The target is the auto-transporter adhesin head GIN domain-containing protein from Flavobacterium.

Target sequence: MTTVSCKSQNLEAKELKNFKLKNLIGNINYFQSYTLVDNLVNIVIIKNPPGSAKNEESGEVSNNLYLSKCEFGELPICKLYLLENFININIVKVYEDKKNIKIDITSGNFNQRKSNTILISLN

Starting binder sequence: NDEDFEFSQEILVIALFAVTSFRAFNGGKKATPEEVMAFYKKNGYYKELEGDPEAVKDFEETVKALVAMQ

A model of the two together, with the target as the first chain:
Amino acid sequence: MTTVSCKSQNLEAKELKNFKLKNLIGNINYFQSYTLVDNLVNIVIIKNPPGSAKNEESGEVSNNLYLSKCEFGELPICKLYLLENFININIVKVYEDKKNIKIDITSGNFNQRKSNTILISLN
Amino acid sequence: NDEDFEFSQEILVIALFAVTSFRAFNGGKKATPEEVMAFYKKNGYYKELEGDPEAVKDFEETVKALVAMQ
Repeated sequence: MTTVSCKSQNLEAKELKNFKLKNLIGNINYFQSYTLVDNLVNIVIIKNPPGSAKNEESGEVSNNLYLSKCEFGELPICKLYLLENFININIVKVYEDKKNIKIDITSGNFNQRKSNTILISLN
Repeated sequence: NDEDFEFSQEILVIALFAVTSFRAFNGGKKATPEEVMAFYKKNGYYKELEGDPEAVKDFEETVKALVAMQ
């Protein structure tokens, strides 16, 4: 752990950037790789700050989902997707057909769960 | 504040791309940080980072963290 050097610089705060980045990584709820048919998919879920879900009694926070998709091969074509502000997101299944990558999820407050499928077009 | 958070998100996003793209190149196998860094640098994806050694360090540390979570 090397976070102490920030006390030597006021404006650059470079160690503060590292410190905030380490805090961001520490808020990762989920990191999972999916080897699908033609694509590798990595999903990262990061929880947002306290109060973000506006349900203070439950301690619920919203999450953001980052999905990186790359085609297998010598020159992978890659895309990033961001879906924001899910409440208590849970990944149920990730699968691929000729048209889409499909991500079955549940989300919502603990008393009001709902299910959705996120579609990512392969075209 | 918000600017520092956005910078950290950008580094995470670039690192996630780097890990995903190398693994897709390498048949889905788990990666080492060194493999990811060499692949990304060789393919010229470093252009945005090359002028900022602090961003390069942050990127490398983030790649290490993601690889450790594989």

Every structure and effect described here comes from a computed prediction of the interface, not from measurement.

The first mutant has tyrosine in place of binder Phe7, which has no stable target contact, and lysine in place of Phe25, which rests on target Glu74 and Pro76. Predicted binding is sharply down from the parent, here the starting design. No reliable pose emerges, so neither change can be singled out.

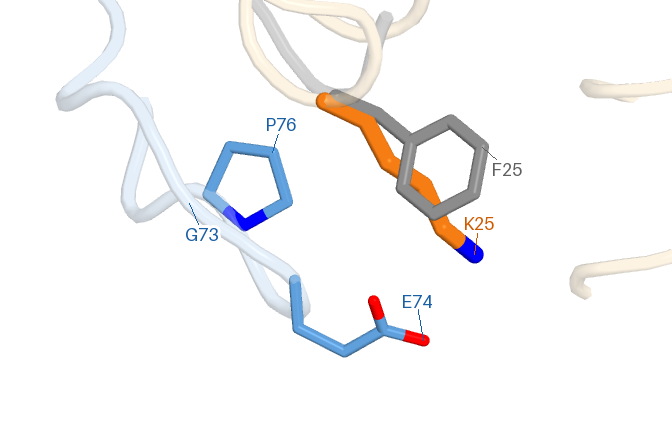
Lysine in place of Phe25 near target Gly73, Glu74 and Pro76, with the old side chain gray, the new one orange and target residues blue. The close-ups each come from a single predicted structure, whose polar contacts are dashed; the text counts only contacts that most of the models share.

Methionine in place of binder Ala65, which touches target Ile25, accompanies valine in place of Met69, which touches target Ile28 and Phe31. This mutant is predicted to be about as good a binder as the parent. It docks differently, with Met65 on target Asn18, Lys20 and Leu21 and Val69 on Leu21, apparently trading one set of contacts for another.

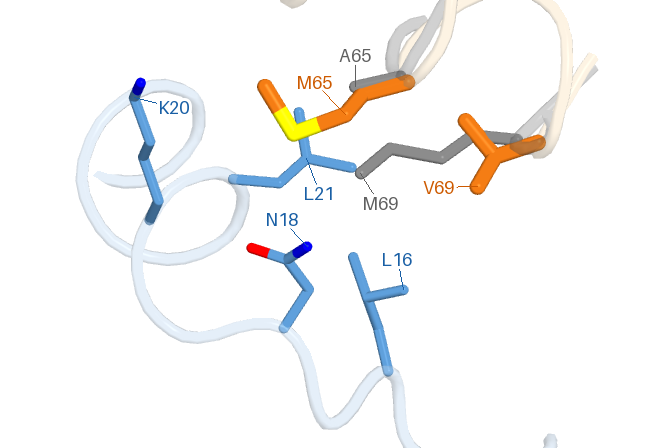
Methionine in place of Ala65 and valine in place of Met69, with target Leu16, Asn18, Lys20 and Leu21.

Binder Ala24 lies against target Cys70, Phe72 and Pro76 and forms a backbone hydrogen bond with Gly73. The next mutant has arginine in its place, phenylalanine in place of Met69, and tyrosine and glutamine in place of the peripheral Phe39 and Glu61. Swapping these in is expected to leave binding much the same. The pose differs, with Arg24 hydrogen-bonding to target Thr35 and Phe69 on target Leu16 and Phe19, so this does not show that arginine fits the original site.

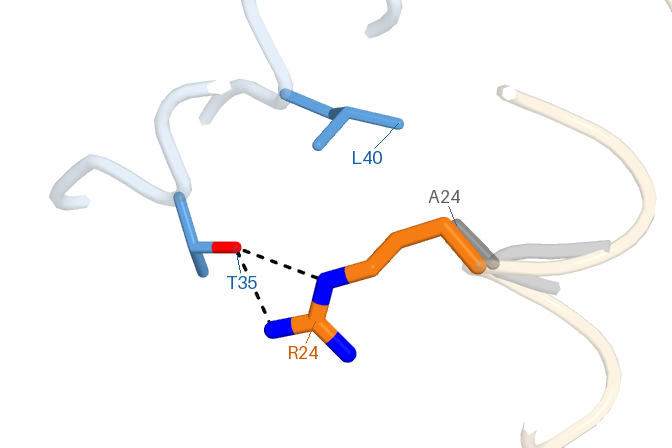
Arginine in place of Ala24, with target Thr35 and Leu40.

Arginine in place of binder Gln9, which hydrogen-bonds to target Tyr66, is paired with lysine in place of Met69. With these changes, predicted affinity falls, and the pose is uncertain. A charge facing target Ile28 and Phe31 may be unfavorable, though it is not tested alone.

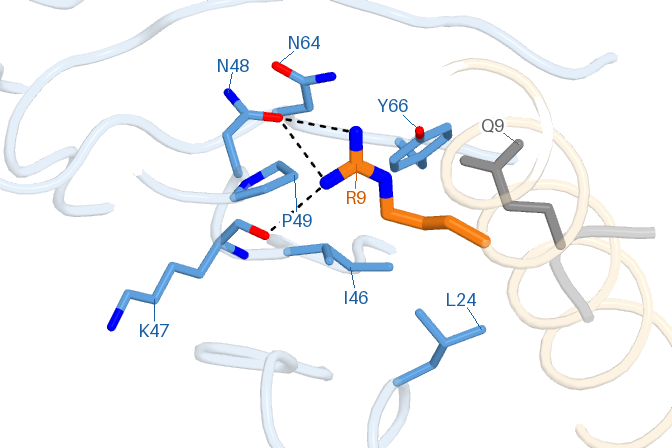
Arginine in place of Gln9, near target Leu24, Ile46 and Tyr66.

Binder Thr20 hydrogen-bonds to target Asn42 and Ser68, while Ser8 and Asp58 touch target Leu21, and Asp58 also bonds to Asn18. A mutant has serine in place of Thr20, leucine in place of Ser8, and alanine in place of both Phe25 and Asp58. This sequence is predicted to bind more loosely. Ser20 keeps both hydrogen bonds, but the pose shifts, and the loss of the Asn18 bond and of packing on target Leu24 by binder Leu12 may contribute.

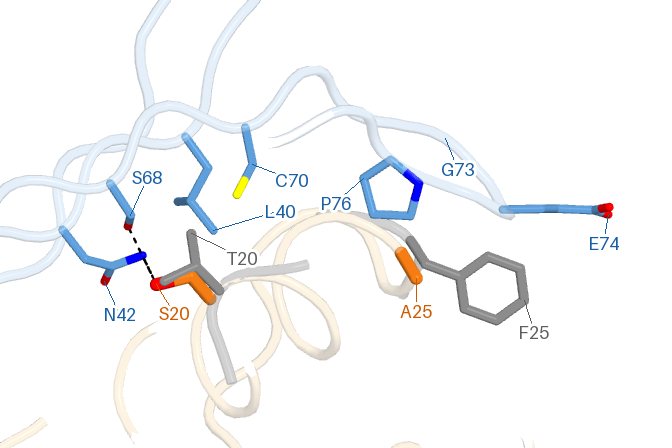
Serine in place of Thr20 and alanine in place of Phe25, with target Asn42, Ser68, Glu74 and Pro76.

Binder Asp4 touches target Lys20, and Phe17 touches target Leu80. Methionine in place of Asp4 and arginine in place of Phe17 are combined with histidine in place of Phe39 and glutamate in place of Asp58. Predicted binding is far down, without a dependable pose. Arginine against the nonpolar Leu80 is one plausible cause.

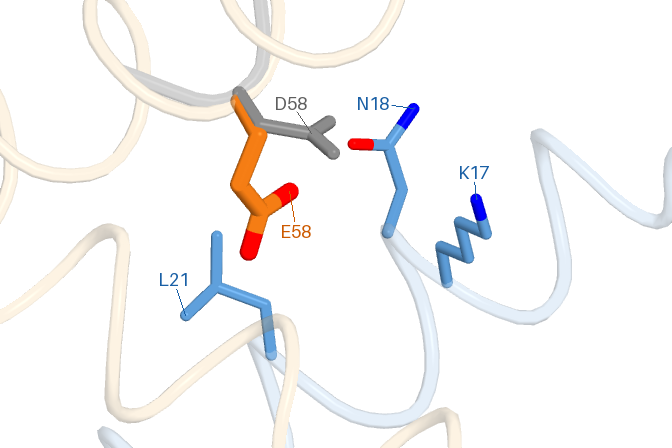
Glutamate in place of Asp58, laid onto the earlier pose, with target Lys17, Asn18 and Leu21.

Glutamate in place of binder Val13, which contacts target Tyr66 and Leu80, comes with methionine in place of Arg23, which bonds to target Ser33 and touches Leu40. The mutant is predicted to be a better binder and becomes the parent. Glu13 keeps both contacts, and Met23 keeps only Leu40. An uncharged chain may suit that leucine, but the contacts do not clearly explain the gain.

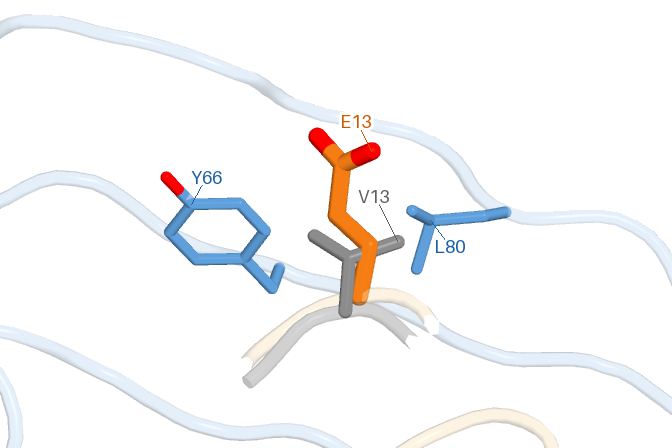
Glutamate in place of Val13, with target Tyr66 and Leu80.

Binder Leu12 now sits on target Leu24 and Tyr66, and Glu54 on target Lys14. Swapping in isoleucine in place of each is expected to weaken binding. Ile12 meets target Leu21, Leu24 and Ile46 but leaves Tyr66, and Ile54 has no lasting contact. Either the altered packing or the removal of an acid near a lysine could be responsible.

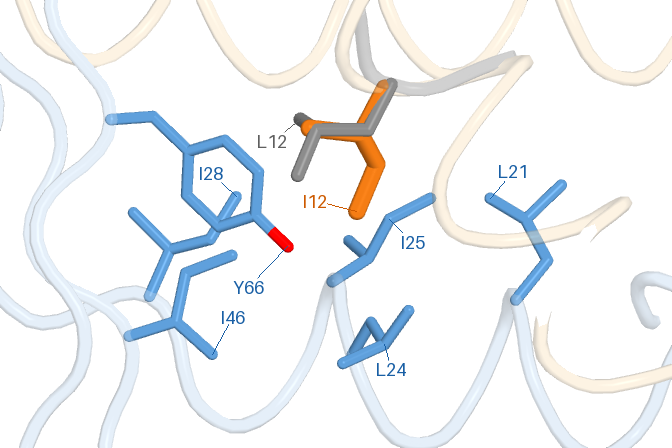
Isoleucine in place of Leu12, with target Leu21, Leu24, Ile46 and Tyr66.

Serine in place of binder Thr20, beside target Asn42 and Ser68, and alanine in place of Phe25, beside target Glu74 and Pro76, now return as a pair. With these, predicted affinity rises, and the mutant becomes the parent. Ser20 retains its hydrogen bonds, binder Ala24 gains target Leu40, and binder Leu66 gains target Val44. Smaller side chains may let the first helix settle better. The earlier loss with this pair probably reflects its companion changes or the different parent.

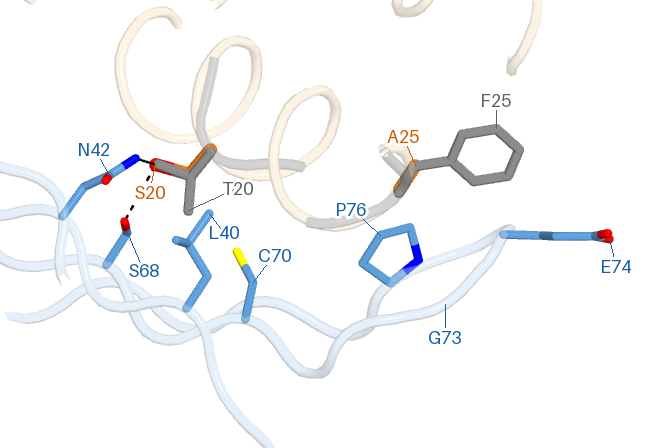
Serine in place of Thr20 and alanine in place of Phe25, with target Leu40, Asn42, Ser68 and Pro76.

Lysine in place of binder Leu16, which rests on target Val44, Tyr66 and Leu80, is joined by tyrosine in place of Ala24, beside target Phe72 and Gly73. This sequence is predicted to bind far more loosely and has no convincing pose. A buried charge and a crowded ring are both plausible causes.

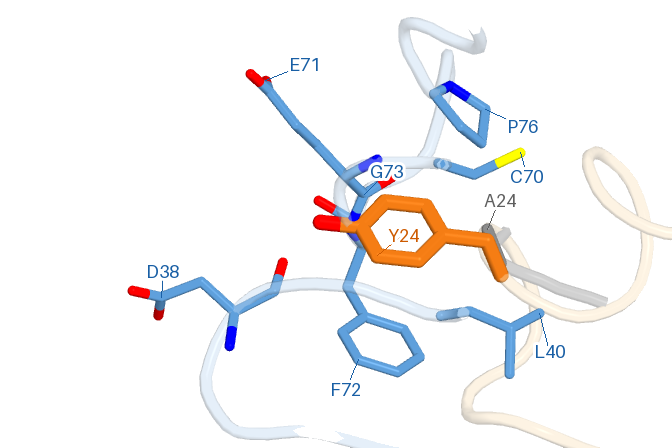
Tyrosine in place of Ala24, laid onto the earlier pose, with target Leu40, Cys70, Phe72 and Pro76.

Another mutant has histidine in place of binder Ala25, on target Pro76, and valine in place of Asp58, on target Leu21. Predicted binding is essentially flat, and the parent stays. His25 bonds to the backbone of target Glu74 and Val58 still touches Leu21, suggesting some latitude at both positions.

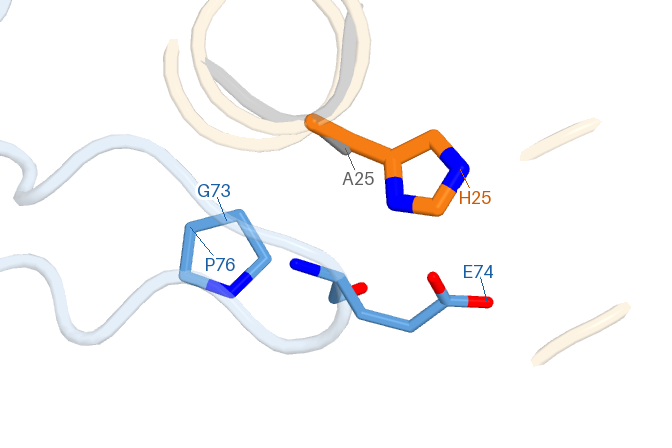
Histidine in place of Ala25, with target Gly73, Glu74 and Pro76.

Binder Glu13 and Leu16 share target Tyr66 and Leu80. The mutant with arginine in place of Glu13 and tyrosine in place of Leu16 is predicted to be a much worse binder. Tyr16 hydrogen-bonds to the target backbone at Asn42, Tyr66 and Ser68, but it leaves Leu80, and Arg13 leaves Tyr66. The new bonds may not repay the disturbed packing.

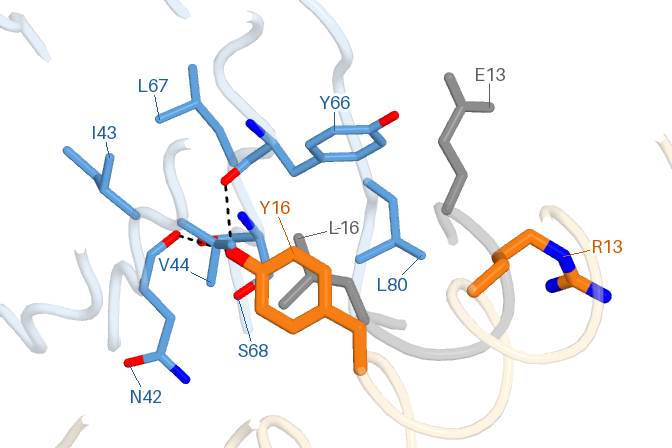
Tyrosine in place of Leu16 and arginine in place of Glu13, with target Asn42, Val44, Tyr66, Ser68 and Leu80.

Binder Ser21 grazes target Cys70, Pro76 and Cys78, and Gly28 grazes target Leu40 and Phe72. Here leucine stands in place of Ser21, valine in place of Leu16, and methionine in place of both Ala24 and Gly28. These swaps are expected to leave a far weaker binder, and no pose is trustworthy. Three enlarged side chains may crowd the target loop, while valine may underfill the leucine site.

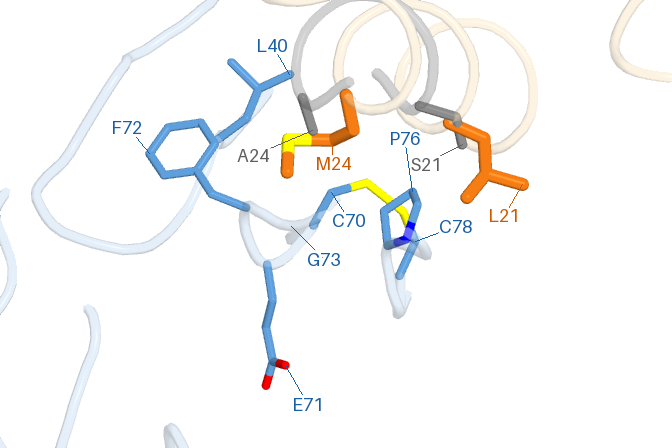
Methionine in place of Ala24 and leucine in place of Ser21, with target Cys70, Phe72, Pro76 and Cys78.

Leucine in place of binder Ser8, which bonds to the backbone of target Leu21, comes with valine in place of Asn43, barely in reach of target Leu75. Serine in place of Asn1 and isoleucine in place of Leu49 alter residues without stable contacts. Predicted affinity stays about where it was. Leu8 lies on target Lys20 and Leu21, and binder Asp4 forms a salt bridge with Lys20, perhaps offset by packing lost at binder Ile11, Leu12 and Glu13.

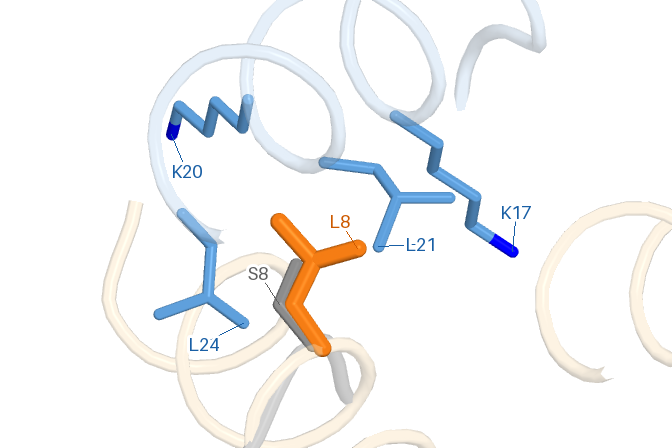
Leucine in place of Ser8, with target Lys17, Lys20, Leu21 and Leu24.

Isoleucine in place of binder Glu13, on target Tyr66 and Leu80, is paired with tyrosine in place of Leu66, on target Val44. This sequence is predicted to bind much more loosely. The new tyrosine reaches target Ile28 and Phe31, but the pose shifts and Ile13 only skims its partners. The larger ring may displace the first helix.

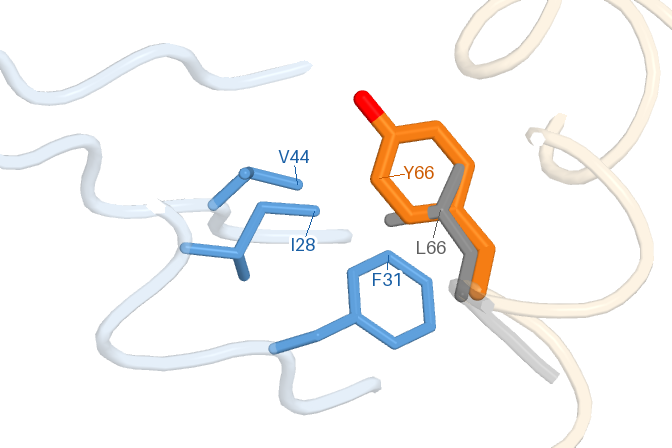
Tyrosine in place of Leu66, with target Ile28, Phe31 and Val44.

Valine in place of binder Ser8 and threonine in place of Ser20 alter the hydrogen-bond partners of target Leu21, Asn42 and Ser68. They come with histidine in place of Ala24, beside target Phe72, and methionine in place of Gln70, on target Phe31. Predicted binding is steeply down, with no credible pose. Threonine is accommodated in earlier parents, so crowding by His24 is a likelier, though unproven, cause.

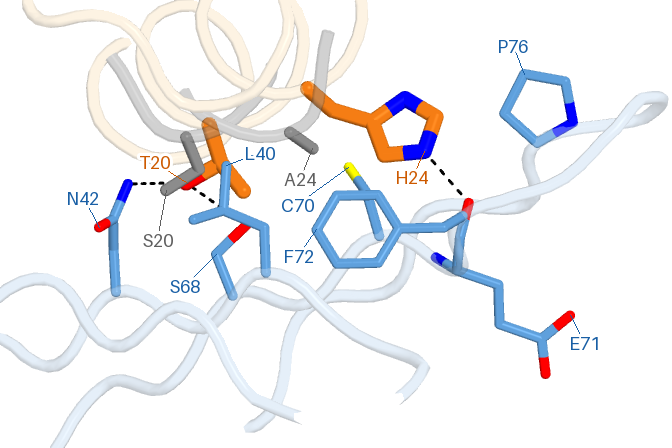
Histidine in place of Ala24 and threonine in place of Ser20, with target Asn42, Ser68, Cys70 and Phe72.

Tyrosine in place of binder Glu13, on target Tyr66 and Leu80, accompanies leucine in place of Gln70, on target Phe31. The mutant is predicted to be about as good a binder as the parent. Both residues keep their partners in a shifted pose, suggesting that position 13 does not require a charge.

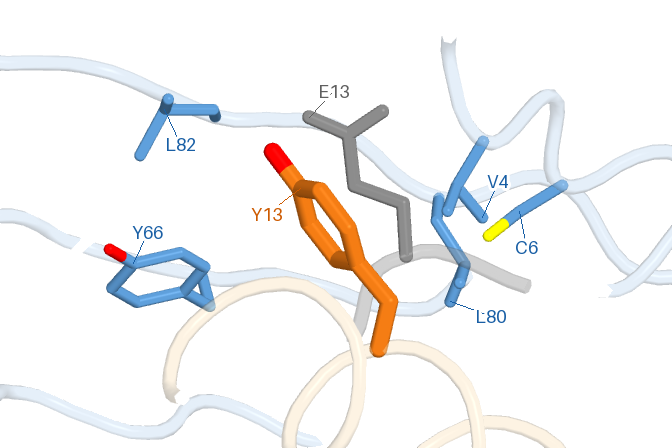
Tyrosine in place of Glu13, with target Tyr66, Leu80 and Leu82.

Binder Ser8 and Gln9 hydrogen-bond to target Leu21 and Tyr66, respectively, while Phe17 touches target Cys78 and Thr62 touches target Ile25. A mutant has leucine in place of both Ser8 and Gln9, and isoleucine in place of both Phe17 and Thr62. These swaps are expected to give a stronger binder, and they are kept. Leu8 and Ile62 cover target Leu21, Ile17 spans Cys78 and Leu80, and Leu9 makes little contact. The salt bridge from binder Asp4 to target Lys20 reappears. Better nonpolar coverage may explain the gain, though no change is isolated and Leu8 brings no net gain in earlier combinations.

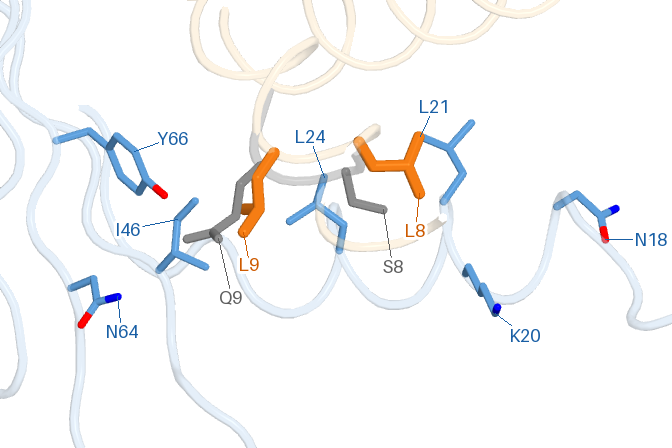
Leucine in place of Ser8 and Gln9, with target Lys20, Leu21, Leu24 and Tyr66.

This mutant is the best overall, with a confidently modelled interface and predicted binding far above the start. It carries forward Leu8, Leu9, Glu13, Ile17, Ser20, Met23, Ala25 and Ile62.

Final binder sequence: NDEDFEFLLEILEIALIAVSSFMAANGGKKATPEEVMAFYKKNGYYKELEGDPEAVKDFEEIVKALVAMQ

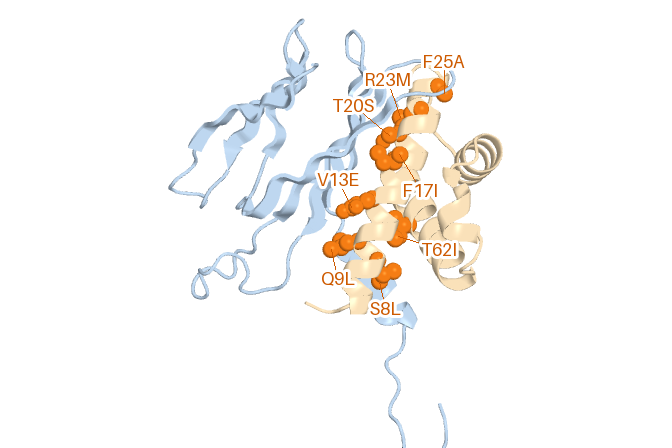
The final complex, with the target pale blue, the binder pale orange and side chains that differ from the start as orange spheres.

The predictions favor a mostly nonpolar face built from the binder's first and fourth helices. Leucines at binder positions 12 and 16 and isoleucine at 17 cover target Val44, Ile46, Tyr66 and Leu80, with glutamate or tyrosine alongside at 13. Aliphatic residues at binder positions 8, 62, 65, 66 and 69 suit target Leu21, Ile25, Ile28 and Phe31. The favored polar anchors are an acid at 4 for target Lys20 and a small hydroxyl at 20 for target Asn42 and Ser68. Methionine at 23 suits target Leu40, and alanine at 24 fits against the Gly73 loop, while 25 accepts alanine or histidine.

Although the changes all come in combination, the predictions argue against replacing binder Leu16, adding bulk at 24 or 66, and placing positive charges against the target's nonpolar patches.